Client: The target is reactive intermediate/imine deaminase, with this sequence: MSDIIKTDKAPAAIGPYSQGTVLGGLVFTSGQLPIVVETGTMPDTIEEQAKASLENVKAILEAAGSSMNKVLKTTVFLSDMNNFAAFNAVYSTYFAEPFPARSCVQVARLPKDALVEIEAIAER

The starting minibinder is: EVEVEKVKLVGEQNGSLYYRIKLRRGDDIFYRAARVDDDGEIVIYVATDDEEILRAAREALASR

Predicted structure:
Amino acid sequence: MSDIIKTDKAPAAIGPYSQGTVLGGLVFTSGQLPIVVETGTMPDTIEEQAKASLENVKAILEAAGSSMNKVLKTTVFLSDMNNFAAFNAVYSTYFAEPFPARSCVQVARLPKDALVEIEAIAER
Amino acid sequence: EVEVEKVKLVGEQNGSLYYRIKLRRGDDIFYRAARVDDDGEIVIYVATDDEEILRAAREALASR
Repeated sequence: MSDIIKTDKAPAAIGPYSQGTVLGGLVFTSGQLPIVVETGTMPDTIEEQAKASLENVKAILEAAGSSMNKVLKTTVFLSDMNNFAAFNAVYSTYFAEPFPARSCVQVARLPKDALVEIEAIAER
Repeated sequence: EVEVEKVKLVGEQNGSLYYRIKLRRGDDIFYRAARVDDDGEIVIYVATDDEEILRAAREALASR
């Protein structure tokens, strides 16, 4: 039975999912859309969206007693791979060596027509 | 005082260059991302920027 993570520092889970779950020494986040919690809005640019999604992942990890430097794996969904370099530059500011494993793929469409969605698996 | 420790090119796409900038203020290490467009425009990507950080980053990129 896994524990659940709930925090008001990331977008509320509006639906049949948790913001994050914890089992043993591992934390799993839901995919984080680039919603800025303070305003409830989604920025227009891929750079601002990448920042918002990563801040949401960070908030969930911190609520679980983890941190960005304990991330083992990220999965990144982009609506357009032509945004990869811009996304990647912002992403690189959230991690230091050694970097987590990463998958980055283009999808046909993301919820709310987001440009990016990010999930993470981290140690606790 | 903010010092730029390293500027690393991390990508090139659509005529723009993308950098990761490693900065230090005392014992604090932190990172910023930047885009340099083909016309030389520099955009630093942070939520709320410290003017000292912006100046240091722009100077480091402009000297390239």

Consultant: All structures and binding changes here are computed, not measured, and reflect how a structure prediction rates each mutant's interface.

Client: What happens with R20E and R32I in the binder?

Consultant: This mutant ranks far lower, so the starting design remains the template, the best design so far. Binder R20, on strand 2, lies against target S92 and hydrogen-bonds to the backbone of S92 and F95, while binder R32 only grazes target T93. The mutant cannot be placed reliably. Glutamate cannot donate those hydrogen bonds, a plausible cause, although R32I may contribute.

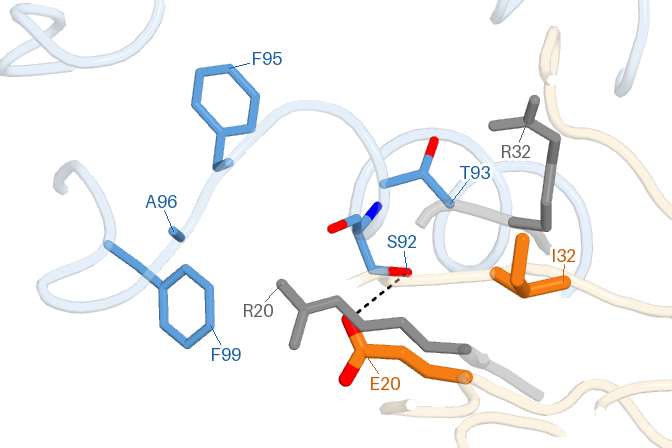
R20E and R32I near target S92, T93 and F95, with old side chains gray, new ones orange and target residues blue. Throughout, dashed lines are the polar contacts of just the one model drawn; the description keeps to bonds found in a majority of the models.

Client: What about D38A with Y45L?

Consultant: They are predicted to improve binding greatly, and this becomes the template. On binder strand 4, Y45 touches and hydrogen-bonds to target E47. Leucine gives up the bond but contacts both E47 and V90. Binder V46 also gains contact with E47, while binder A33 loses V90. A smaller, nonpolar side chain may fit better against these target helices. Binder loop position 38 has no lasting contact either way, but its share is not isolated.

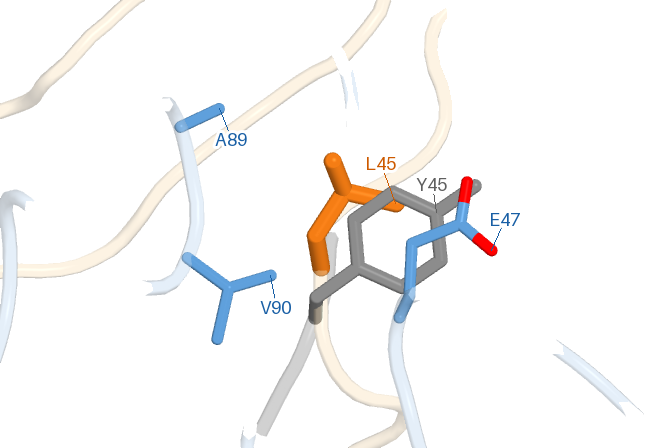
Y45L beside target E47, A89 and V90.

Client: How do R20D and R35V fare?

Consultant: The pair is predicted to be very damaging. In the template, binder R20 holds the target's S92 and F95 backbone and touches F99, while R35, on binder strand 3, forms a salt bridge with target E47. Neither new side chain supplies a positive charge or donates hydrogen bonds, which may explain why no convincing bound arrangement emerges.

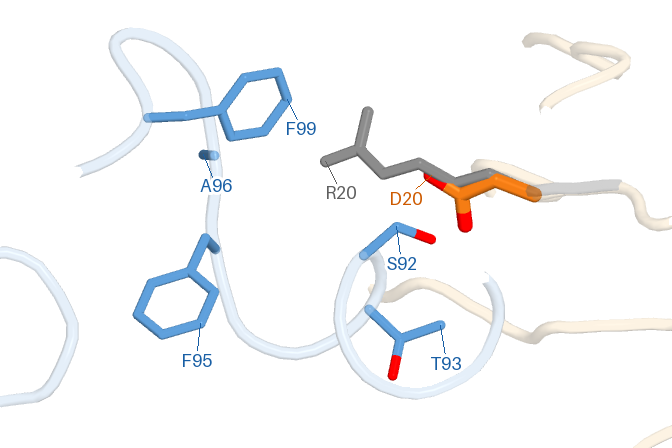
R20D, overlaid on the template's pose, near target S92, F95 and F99.

Client: And Y31R with V46K?

Consultant: That mutant ranks far below the template. Binder Y31, on strand 3, rests on target T93, and binder loop residue V46 nestles among target E47, E48, K51 and V90. The mutant's placement is too uncertain to describe new contacts. Long, charged side chains may disturb this packing, and lysine could repel target K51.

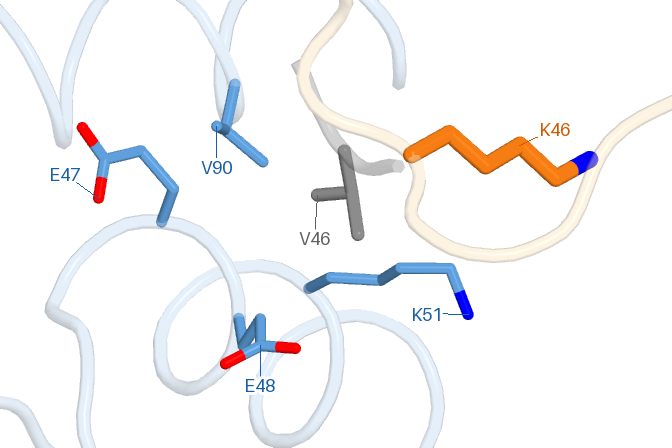
V46K among target E47, E48, K51 and V90.

Client: What do R20L and A33L do?

Consultant: They are predicted to impair binding severely, leaving no dependable pose. Leucine cannot reproduce binder R20's hydrogen bonds to the target backbone. On binder strand 3, A33 sits against target A89, where a larger side chain might crowd the interface. Either replacement could be responsible.

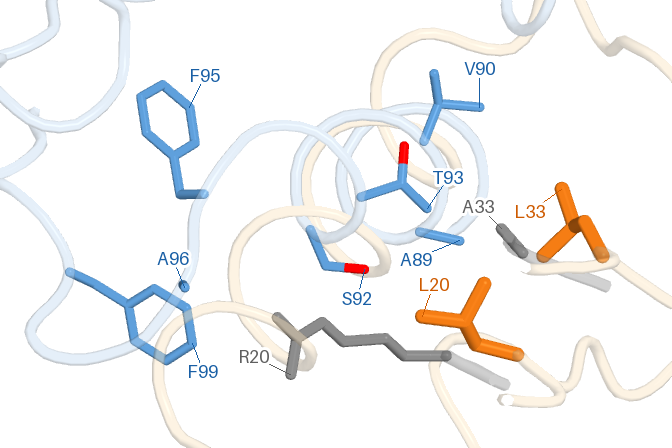
R20L and A33L, overlaid on the template's pose, near target A89, S92 and F95.

Client: How about V7A and V46D?

Consultant: The ranking is much lower. Binder position 46 goes from close packing to merely brushing target K51, even though binder K8 gains a salt bridge with target E97 and binder A33 regains target V90. Position 7, on binder strand 1, has no stable contact before or after. I suspect aspartate is poorly suited beside the target's acidic E47 and E48.

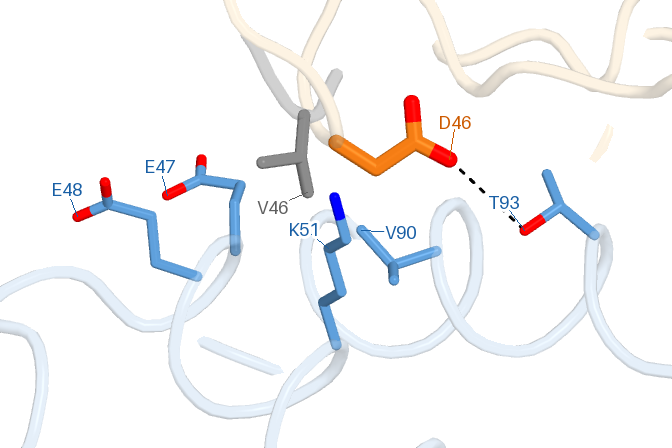
V46D near target E47, E48, K51 and V90.

Client: What comes of V10S with Y18F?

Consultant: They are predicted to be tolerated, ranking about level, and the template stays. On binder strand 2, phenylalanine keeps tyrosine's contacts with target A85, A86 and A89, suggesting that the ring suffices here. On binder strand 1, V10 touches target A89 and makes a backbone hydrogen bond to N88. Serine only skims both, at little apparent cost.

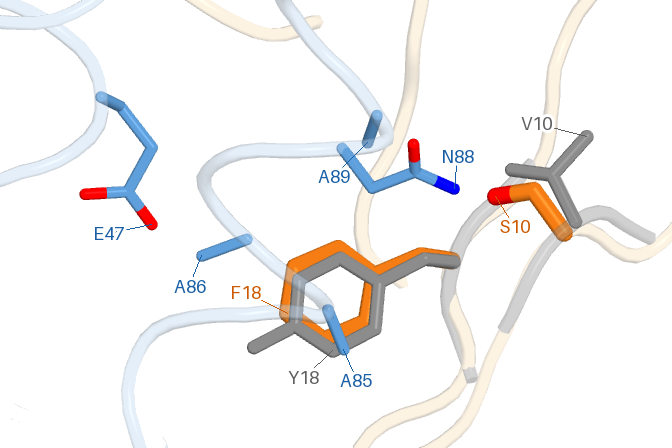
Y18F and V10S beside target A85, A86, N88 and A89.

Client: And V10Q with V46S?

Consultant: This mutant ranks lower. Binder Q10 only brushes target N88 and S92, and binder S46 trades valine's packing for a faint touch on target V90. Since weaker contact at position 10 is tolerated in the previous mutant, the small, polar serine at 46 seems the likelier cause.

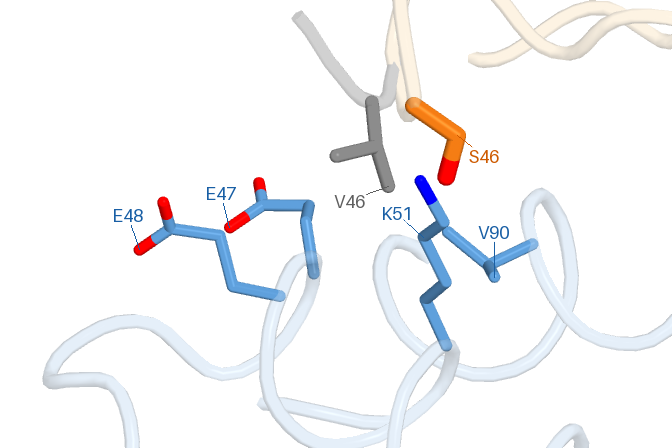
V46S near target E47, E48, K51 and V90.

Client: What is predicted for Q13M and R20N?

Consultant: They are predicted to impair binding. Binder Q13, on strand 1, contacts target N82 and A85 and hydrogen-bonds to their backbone; methionine keeps only the N82 contact. Binder N20 still touches and hydrogen-bonds to target S92, but loses F95 and F99. Asparagine may preserve part of arginine's role while lacking its reach.

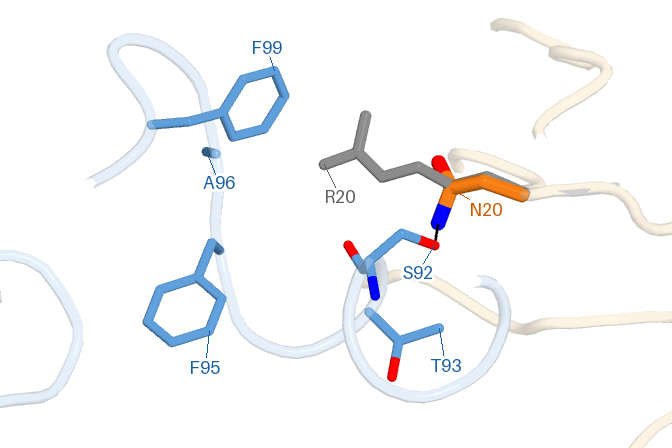
R20N beside target S92, F95 and F99.

Client: Where do V46P and L54K land?

Consultant: They rank higher and are carried forward as the new template. Binder P46 rests against target K51 and T93, leaving E47, E48 and V90. Elsewhere, binder Q13 shifts from target N82 to N83 and A86, gaining a hydrogen bond to the A86 backbone, while binder V10 loses its contacts. Proline may stiffen the loop in a useful shape. Position 54, in the binder's helix, has no persistent target contact in either form, though an indirect contribution is possible.

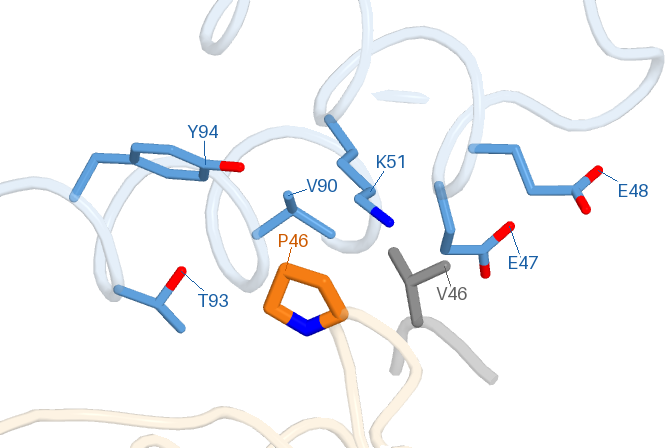
V46P near target K51, V90 and T93.

Client: What about Y18F with R35Y?

Consultant: This combination is predicted to be strongly damaging. Binder Y35 scarcely reaches target E47, so the salt bridge disappears. In this template, binder Y18 also hydrogen-bonds to E47, which phenylalanine cannot do, although it covers target A85, A86 and A89. Losing both polar links may explain the drop. The earlier tolerance of Y18F points toward R35Y, but comes from a template without that hydrogen bond.

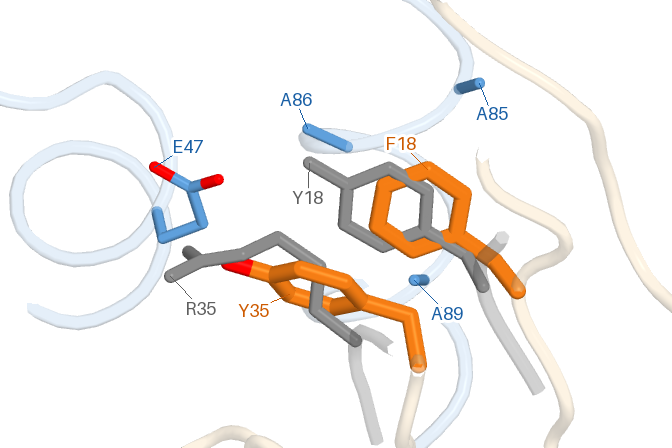
Y18F and R35Y around target E47, A86 and A89.

Client: How does G11S with R20M compare?

Consultant: It ranks far lower, with no trustworthy placement. Binder G11, on strand 1, hardly meets target A85, whereas binder R20 now adds a salt bridge with target E97 to its backbone bonds. Methionine is long but offers neither interaction, making it the more obvious suspect, though G11S could also matter.

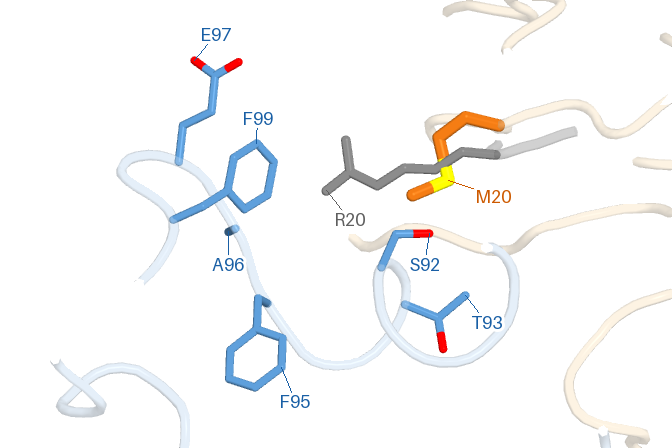
R20M near target S92, F95, E97 and F99.

Client: And Y31Q with R32S?

Consultant: These are predicted to impair binding sharply. Binder Y31 lies against target T93 and A96, and glutamine keeps only T93. Binder position 32 just grazes T93 either way. The unchanged binder R20 also loses its bonds to the target's S92 and F95 backbone, so these strand 3 residues may help position it.

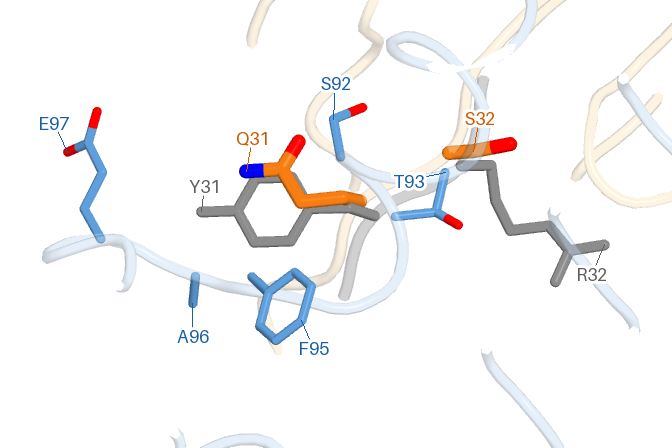
Y31Q and R32S beside target S92, T93, F95 and A96.

Client: What follows from Q13M and P46T?

Consultant: The mutant ranks much lower. Binder M13 touches target N82, N83 and A86 but lacks glutamine's bonds to the A85 and A86 backbone. Binder T46 keeps target K51 and swaps T93 for V90, which binder L45 no longer contacts. Both the lost bonds and an altered loop could contribute.

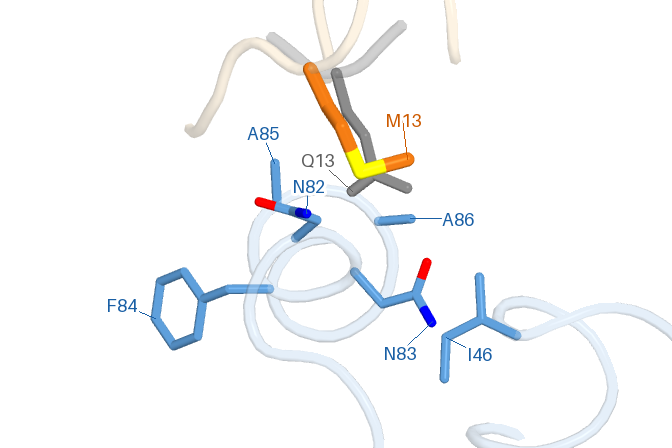
Q13M near target N82, N83, A85 and A86.

Client: How about V43E and I53V?

Consultant: The pair is predicted to be damaging. Neither binder position, 43 on strand 4 or 53 in the helix, makes lasting target contact before or after. Binder Q13 shifts from target N83 and A86 toward M81 and N82, but the contacts do not clearly explain the result.

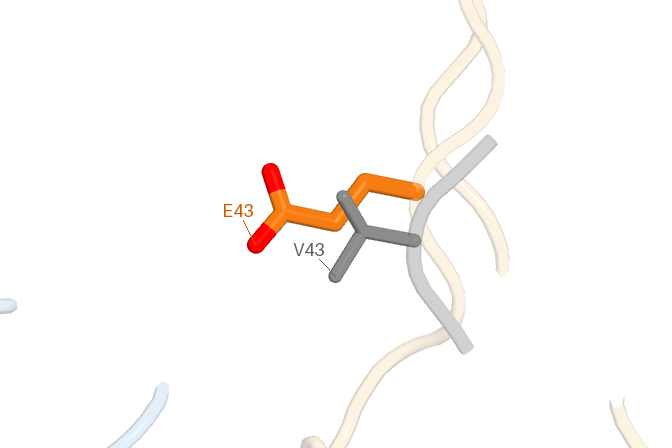
V43E, with no target residue close enough to be drawn.

Client: What happens when R20M accompanies P46D?

Consultant: It ranks far below the template, and its bound position is unresolved. Methionine removes the group that binder R20 uses to hold the target backbone and E97. Aspartate replaces the proline lying against target K51 and T93 with a charge near E47. Both appear in other poorly ranked mutants, but never alone.

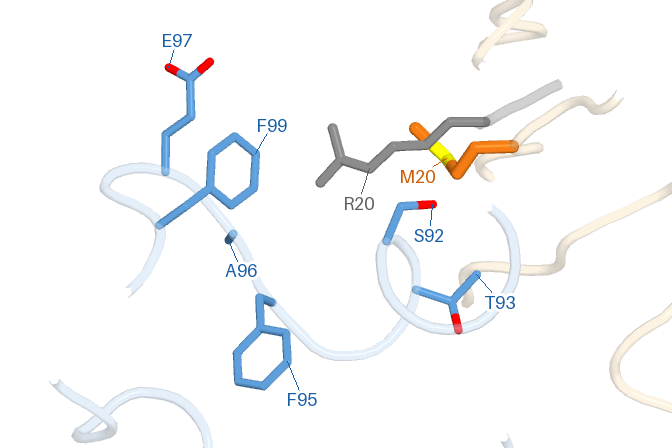
R20M beside target S92, F95, E97 and F99.

Client: And Q13V with Y18N?

Consultant: They are predicted to be highly damaging, with no credible complex to inspect. Valine cannot make binder Q13's side-chain bonds to target A85 and A86. Asparagine lacks binder Y18's ring, which covers target A86 and A89, and is probably too short to reach E47. Together they may loosen the hold on this face.

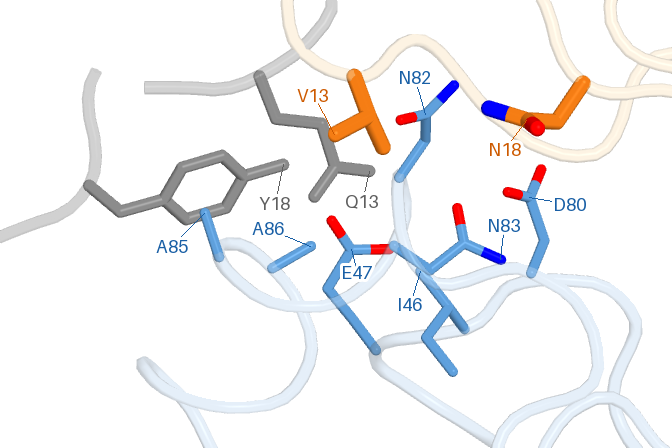
Q13V and Y18N near target E47, N83, A85 and A86.

Client: Which design is best overall?

Consultant: The one carrying D38A, Y45L, V46P and L54K. It ranks far higher than the start and has a confidently predicted interface. Its sequence is: EVEVEKVKLVGEQNGSLYYRIKLRRGDDIFYRAARVDADGEIVILPATDDEEIKRAAREALASR

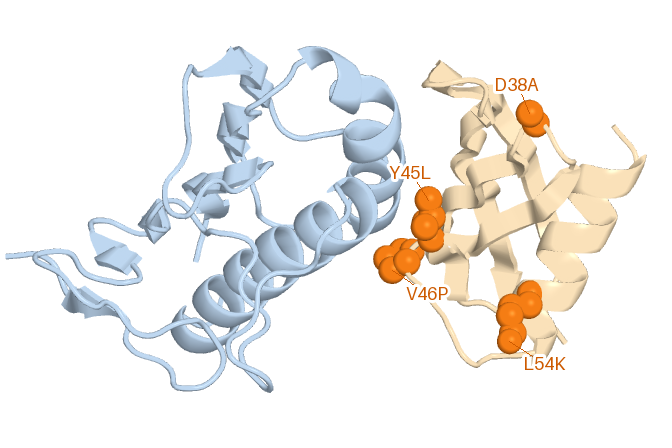
The final complex, with the target pale blue, the binder pale orange and side chains that differ from the start as orange spheres.

Client: What does this target want from a binder?

Consultant: The predictions favor polar anchors around compact packing, though paired replacements make each residue's role an inference. At binder position 20, they favor arginine, which reaches the target's S92 and F95 backbone, F99 and E97. Every mutant replacing it ranks lower. Binder Q13 supplies an amide for the target's A85 and A86 backbone, while binder R35 and Y18 offer target E47 a positive charge and a hydroxyl.

For packing, they favor aromatic rings at binder 18, over target A86 and A89, and at binder 31, against target T93 and A96. A small alanine at binder 33 meets target A89, leucine at 45 meets target E47 and V90, and proline at 46 meets target K51 and T93.

They argue against charged or small polar side chains at binder 46, and against trading the polar anchors for hydrophobic or acidic residues. Even positions away from the interface, such as binder 43 and 53, should not be assumed free to change.